# Side-chain requirements at the interface between a nanobody and HicA

The target was the bacterial toxin HicA.

Target sequence: MNARRILERILFGSKNVRFDDLIKLAEAYGFRLERTNGSHHIFIHTGVRELLNLQDVNGMAKPYQIRQLLKLVEMYSLKIGE

Starting nanobody, numbered sequentially along the chain: EVQLVESGGGVVQPGGSLRLSCAASGFTFSTYIMYWYRQAAGIERELIASIFDEDLTGYVDSVKGRFTISRDNSENTMYLQMNSLRAEDTGLYYCTAARLTRIPFGASEFPYWGQGTLVTVSS

Predicted complex (target, then binder):
């Protein structure tokens, strides 16, 4: 599933977002995986001061993780394909 | 204070068209995701369309290709162009809004609702 379709599903309020799809969305915004610490995947973005910590919970993304990503997207005005 | 006012509903024949408007105030319109819901008699409200910007829109399958959501940030107004209307589209249409940082996961998480605008599709 491409990043725009993932975002559309999130905007439609889907709670059934796979962790792999959340990762694809983060990467489409320009985040890249820096390291893993257990189930935690730590991402960085050259234009973003904060680290993004996403946790794989049985292959699924939790709503709060989706909100964490989107908070940075709004705060730094990120666009898909950057 | 947040206010959402829907308008543009009416009675139309099957195959007809209507354009709904949602006038918004009390928040920074351009930073919010806007949503259209509808409610048929005896049924829970259903999300039918959403928009953040011109490239980020979503539709329920039953309206894809027939309905177009749009917004005009200079007028603080969202629109729903409804074409090829069917009897099943009859219902009360509501708009609502959420910040990107507070995306709701279900109708119960929205804090604001207007009074709705009634759409009746009848032959």
């Amino acid at each position: 599933m491409n990043a725009r379709r993932i975002l559309e599903r999130i905007l439609f309020g889907s709670k059934n977002v796979r962790f792999d799809d959340l990762i694809k969305l983060a990467e489409a915004y320009g985040f890249r995986l820096e390291r893993t610490n257990g189930s935690h995947h730590i991402f960085i973005h050259t234009g973003v001061r904060e680290l993004l910590n996403l946790q794989d919970v049985n292959g699924m993304a939790k709503p709060y993780q989706i909100r964490q990503l989107l908070k940075l997207v709004e705060m730094y005005s990120l666009k898909i394909g950057e | 204070e947040v206010q959402l006012v829907e308008s543009g509903g009416g009675v139309v024949q099957p195959g007809g068209s209507l354009r709904l408007s949602c006038a918004a105030s009390g928040f920074t319109f351009s930073t919010y995701i806007m949503y259209w819901y509808r409610q048929a008699a005896g049924i829970e409200r259903e999300l039918i369309a959403s928009i953040f910007d011109e490239d980020l829109t979503g539709y329920v399958d039953s309206v894809k290709g027939r309905f177009t959501i749009s917004r005009d940030n200079s007028e603080n107004t969202m629109y729903l162009q409804m074409n090829s209307l069917r009897a099943e589209d009859t219902g009360l249409y509501y708009c609502t809004a959420a910040r990107l940082t507070r995306i709701p996961f279900g109708a119960s998480e929205f804090p604001y609702w207007g009074q709705g605008t009634l759409v009746t599709v009848s032959s």

All structures and binding effects described here were inferred by computation, not observed in experiments.

## CDR2 and the target's N-terminal helix

The first variant carried L56I in CDR2, where the original leucine lay against target L7 and L11. Judged against the starting design, L56I conferred a large improvement in predicted binding. The isoleucine kept target L7 and exchanged L11 for R4 and E8. Elsewhere, binder F52 came to rest on target L11, and binder L100 and T101 formed backbone hydrogen bonds to target E74. A side chain branched at the β-carbon may have fitted this helix better and let the other loops settle. L56I was carried forward as the baseline, the best design so far.

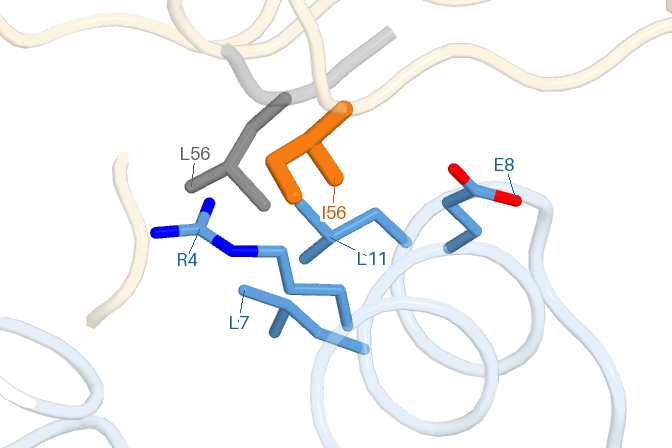
The L56I site with target R4, L7, E8 and L11, showing the old side chain in gray, the new one in orange and target residues in blue. Each close-up shows one of several predicted models, with close polar atoms joined by dashes; the discussion ignores those that don't recur across predictions.

G58L placed a leucine at a CDR2 glycine that only grazed target F12. The resulting complex was predicted to be much looser than that of the baseline. No reliable binding orientation emerged, so new contacts could not be assigned. There may have been too little room for a leucine, or the backbone may have needed the flexibility of glycine, which was retained.

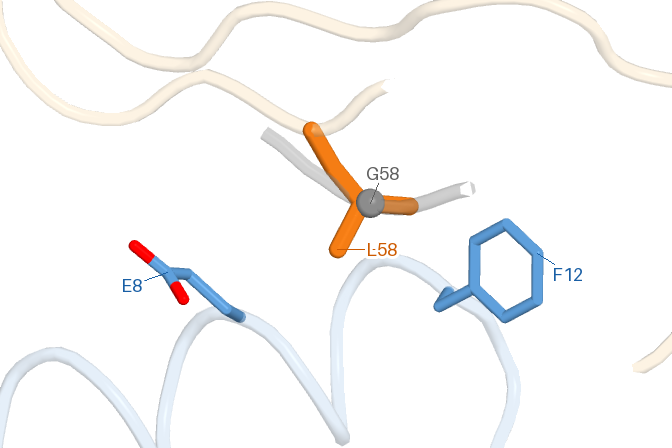
The G58L site beside target E8 and F12.

S50A shortened a CDR2 serine that was in marginal contact with target L11 and F12. Placed in the baseline, it appeared unfavorable to modelled binding and was not kept. The alanine rested on target F12, and binder I56 and I103 gained contacts with target L11 and I10, respectively, while binder L100 lost its backbone hydrogen bond to target E74. These mixed changes did not clearly explain the decline.

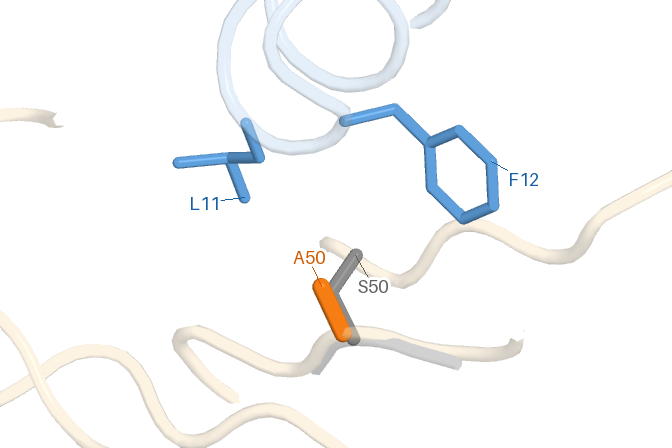
The S50A site with target L11 and F12.

## The loops facing target R67 and R4

In CDR3, P104L replaced a proline that brushed target G13 and R67. The variant was predicted to lose substantial affinity and was set aside. The leucine lay against target P63 and R67, but the nanobody shifted on the target. Despite new contacts with target L7, V73 and E74, binder Y35 lost its hydrogen bond to the target L11 backbone, binder L47 left target F12, and binder L100 lost its backbone bond to E74. The rigid proline probably mattered more for shaping the loop than for touching the target.

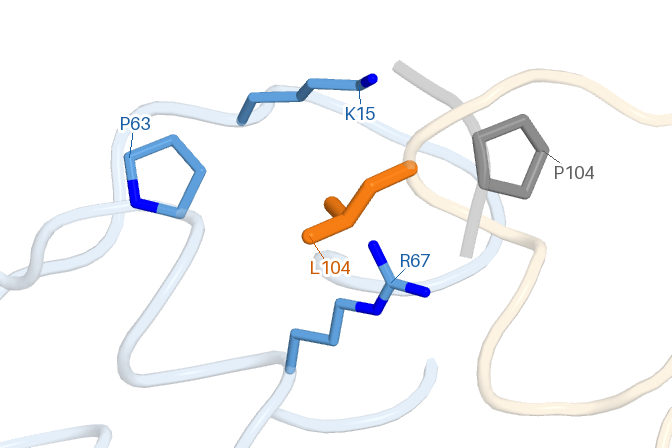
The P104L site with target K15, P63 and R67.

I56T+I103V altered two isoleucines. Binder I56 had touched target R4, L7 and E8, while I103 lay against target L11 and L70 and made a backbone hydrogen bond to R67. The computation flagged this pair as probably tighter than the baseline. T56 hydrogen-bonded to target R4 while staying against L7 and E8. V103 kept its predecessor's contacts and added target I10, and binder F105 reached target I66. Threonine offered a hydroxyl on a β-branched frame, and the smaller valine may have seated CDR3 more closely, although neither could be credited alone. Both entered the baseline.

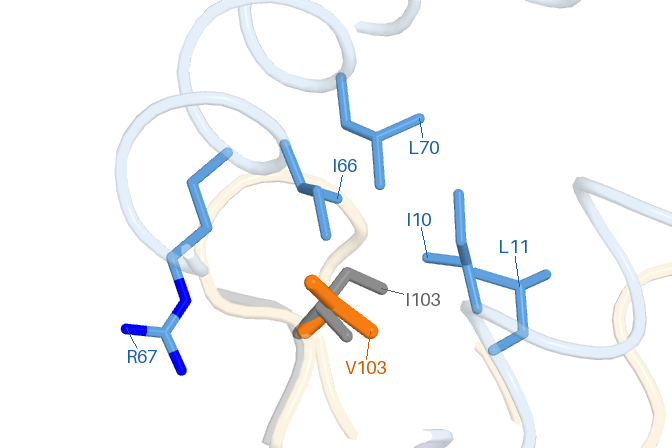
The I103V site among target I10, L11, I66, R67 and L70.

D55N removed the charge from a CDR2 aspartate that leaned on target R4. Relative to the baseline, it conferred essentially no change in predicted binding. The similarly shaped asparagine also leaned on R4, suggesting that a negative charge was not essential at this position. The baseline kept D55.

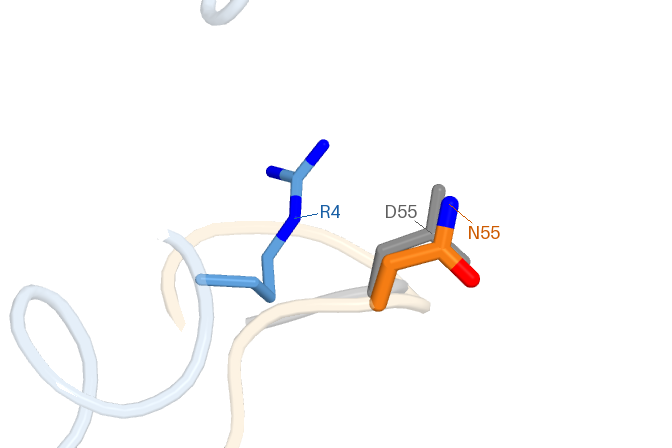
The D55N site next to target R4.

T57I changed a CDR2 threonine that only skimmed target E8. The modelled complex was likely no tighter or looser than with the baseline. Isoleucine made the same marginal contact, so the position probably lay too far toward the periphery for the added nonpolar surface to matter. T57 stayed in place.

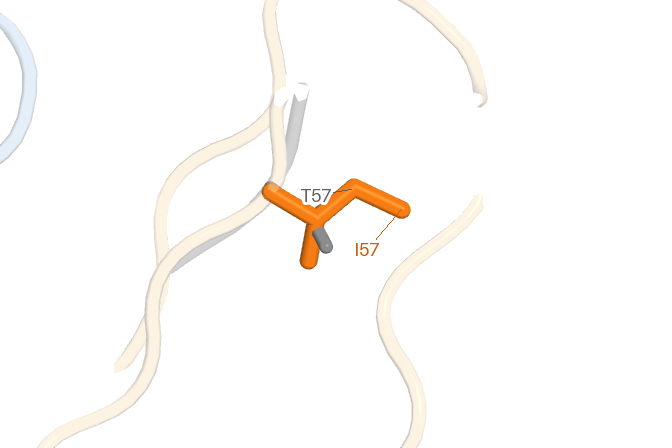
The T57I site, with no target residue near enough to be drawn.

## The nonpolar surface around target L7, L11 and L70

L100I+V103L changed the branching of two CDR3 residues. Binder L100 had contacted target L11, L70 and E74, with a backbone hydrogen bond to E74, while V103 contacted target I10, L11 and L70, with a backbone bond to R67. In the baseline, the pair seemed strongly unfavorable to predicted binding and was dropped. I100 kept the packing contacts, but both it and binder T101 lost their backbone bonds to target E74. L103 held its bond to target R67 but no longer reached L70. Since both positions remained nonpolar, shape was the likely cause, though the effect could not be assigned to either one.

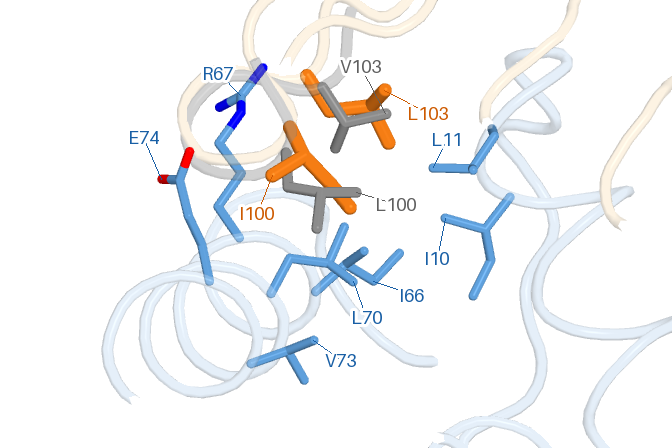
The L100I+V103L sites with target I10, L11, R67, L70 and E74.

V103D put a carboxylate in place of the valine nestled among target I10, L11 and L70. This variant was expected to lose much of its affinity, and it could not be placed on the target with any certainty. Burying a charge among aliphatic side chains strips it of water without supplying a partner, which plausibly accounted for the result. Valine was retained.

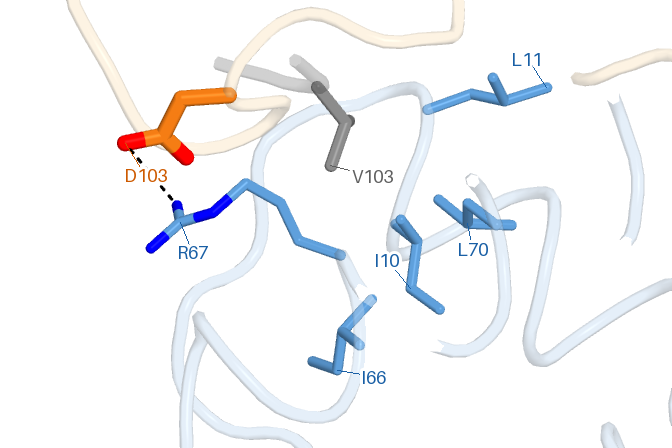
The V103D site among target I10, L11, I66, R67 and L70.

T56L restored the starting leucine where threonine had hydrogen-bonded to target R4 and touched L7 and E8. It was flagged as probably far looser than the baseline in the prediction. Leucine still touched L7 and E8 but lacked the bond to R4, and binder L100 lost its contacts with target L11 and E74, including the backbone bond. Together with L56I, this suggested that a β-branched residue here helped to seat CDR3 as well as CDR2. T56 remained in the baseline.

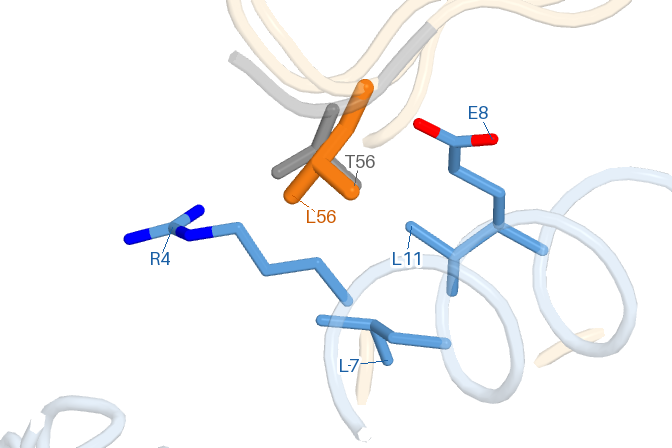
The T56L site with target R4, L7, E8 and L11.

## CDR3 along target E74 and R67

T101S removed a methyl group from a threonine that lay against target K71 and E74 and made a backbone hydrogen bond to E74. Judged against the baseline, it conferred improved predicted binding. Serine preserved these contacts and added a side-chain hydrogen bond to target E74. Without the neighboring methyl, the hydroxyl may have turned more freely toward the carboxylate. T101S joined T56 and V103 in the baseline.

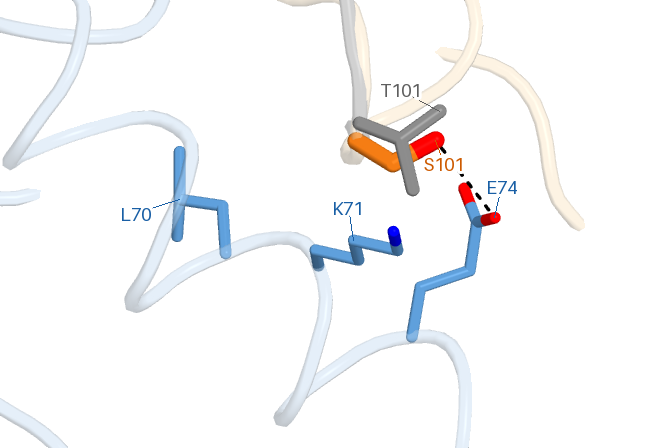
The T101S site with target L70, K71 and E74.

R99Y+L100R replaced an arginine that formed a salt bridge with target E74, together with a leucine that now covered target L11, L70, V73 and E74 and bonded to E74 through the backbone. The computed complex was likely much looser than with the baseline, and the pair was not adopted. Y99 hydrogen-bonded to target E74 and R100 took over the salt bridge. However, position 100 lost its nonpolar partners, and both it and binder S101 lost their backbone bonds to E74. New polar contacts apparently could not compensate, although the two substitutions were not tested separately.

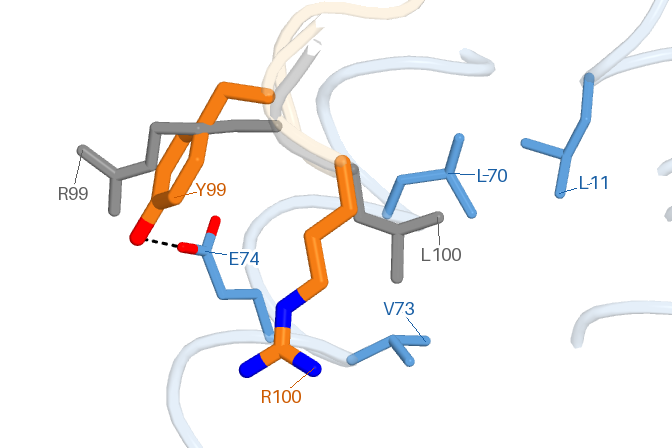
The R99Y+L100R sites with target L11, L70, V73 and E74.

R102Q+E109W changed two CDR3 residues near target R67, which binder R102 only brushed and binder E109 held in a salt bridge. Introduced into the baseline, the pair appeared highly unfavorable to modelled binding and was discarded. Neither new residue made a persistent contact with the target, and binder F105 withdrew from target G13 and S14. Loss of the salt bridge was a plausible cause, but the bulk of tryptophan or the removal of R102 could also have disturbed the loop.

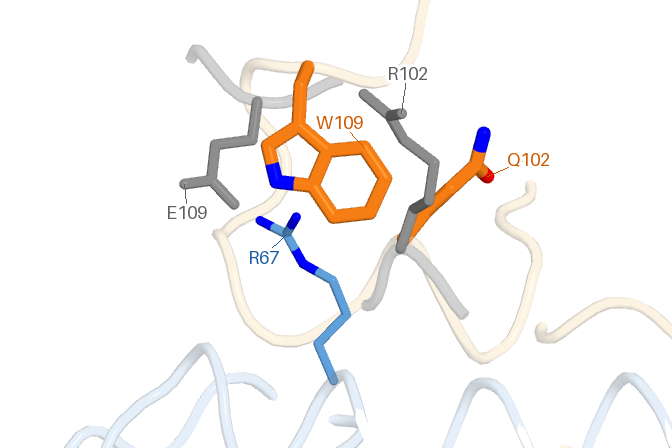
The R102Q+E109W sites near target R67.

D55W+L100P combined a substitution at the CDR2 aspartate beside target R4 with one at the CDR3 leucine spanning target L11, L70, V73 and E74. The variant was predicted to lose affinity, leaving the baseline unchanged. W55 still lay against target R4, but binder T56 lost its hydrogen bond to that arginine. P100 only grazed target L70 and E74 and made no backbone bond, consistent with proline's short reach and missing amide hydrogen. Either site could have contributed.

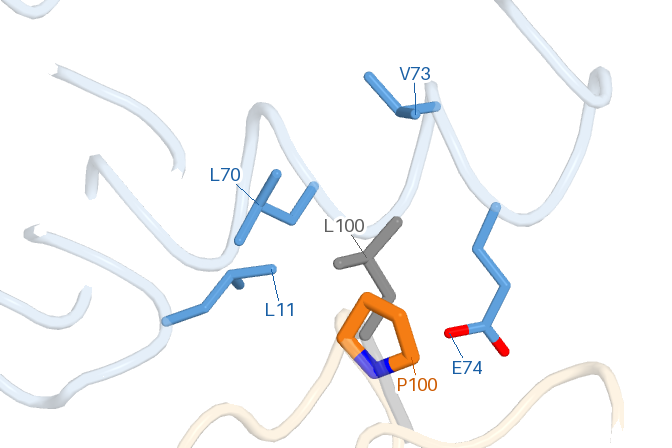
The L100P site with target L11, L70, V73 and E74.

## CDR1 and CDR2 over target L11 and F12

In CDR1, I33F enlarged an isoleucine that rested on target L11. The prediction marked it as probably much looser than the baseline. Phenylalanine still touched L11, but binder F52 and L100 both lost contact with that target residue. The ring probably crowded out neighbors that had shared the same leucine, and I33 was kept.

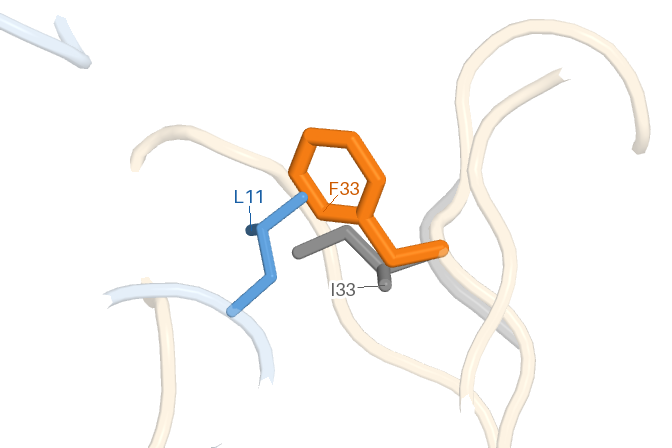
The I33F site against target L11.

S50V+Y59W altered two CDR2 residues, a serine that by now lay against target F12 and a tyrosine that only skimmed it. Compared with the baseline, the pair conferred no appreciable change in predicted binding and was not carried forward. V50 and W59 met F12 much as their predecessors had, while binder T56 lost contact with target E8 and binder L100 with target L11. The serine hydroxyl therefore seemed dispensable in this combination, although opposing effects of the two substitutions could not be excluded.

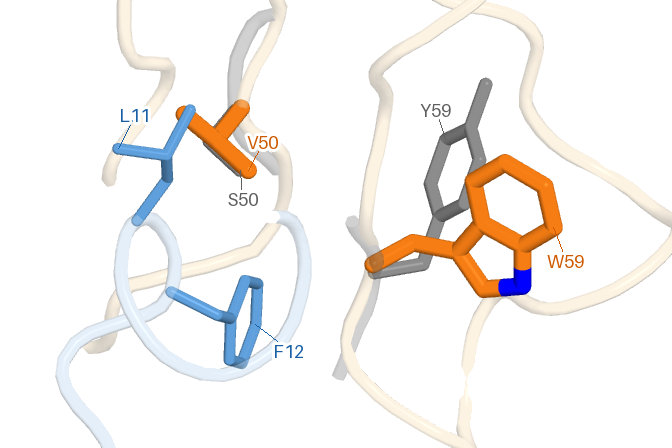
The S50V+Y59W sites with target L11 and F12.

## The interface as a whole

The best design overall carried L56T+T101S+I103V relative to the start. It was predicted to bind far better than the starting nanobody, and its interface was modelled with confidence.

Final sequence: EVQLVESGGGVVQPGGSLRLSCAASGFTFSTYIMYWYRQAAGIERELIASIFDEDTTGYVDSVKGRFTISRDNSENTMYLQMNSLRAEDTGLYYCTAARLSRVPFGASEFPYWGQGTLVTVSS

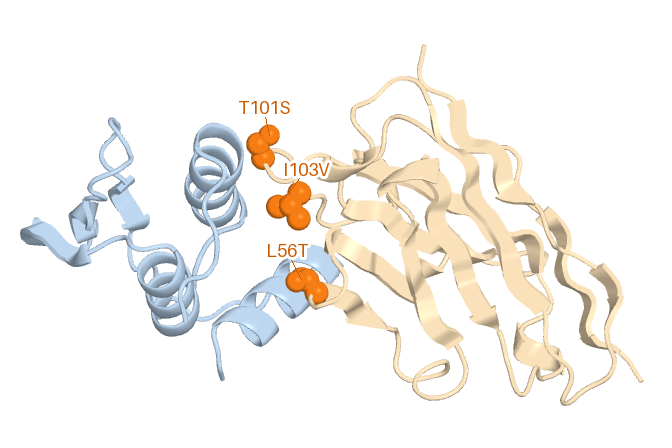
The whole final complex, with the target in pale blue, the binder in pale orange and the side chains that differ from the start as orange spheres.

The predictions favored a binder that covered the nonpolar surface around target I10, L11, F12 and L70 with closely fitting side chains. Binder I33, F52, L100 and V103 converged on target L11, whose backbone formed a hydrogen bond with binder Y35. Binder L47 and S50 covered target F12, and the aromatic F105 lay between the target's G13–K15 loop and P63, I66 and R67. Around this core, the favored design answered each of three target charges. Target R4 met binder D53 in a salt bridge and the small, β-branched T56 in a hydrogen bond. Target E74 met binder R99, the S101 hydroxyl and backbone bonds at positions 100 and 101, while target R67 met binder E109 and a backbone bond at position 103.

Binder positions 55, 57 and 59 appeared more permissive, accepting asparagine, isoleucine and, alongside S50V, tryptophan. The predictions disfavored an aromatic ring at 33, alanine at 50, leucine at 56, a negative charge at 103, and leucine in place of G58 or P104. On the less direct evidence of paired substitutions, they also favored leaving L100 and the salt bridges of R99 and E109 intact.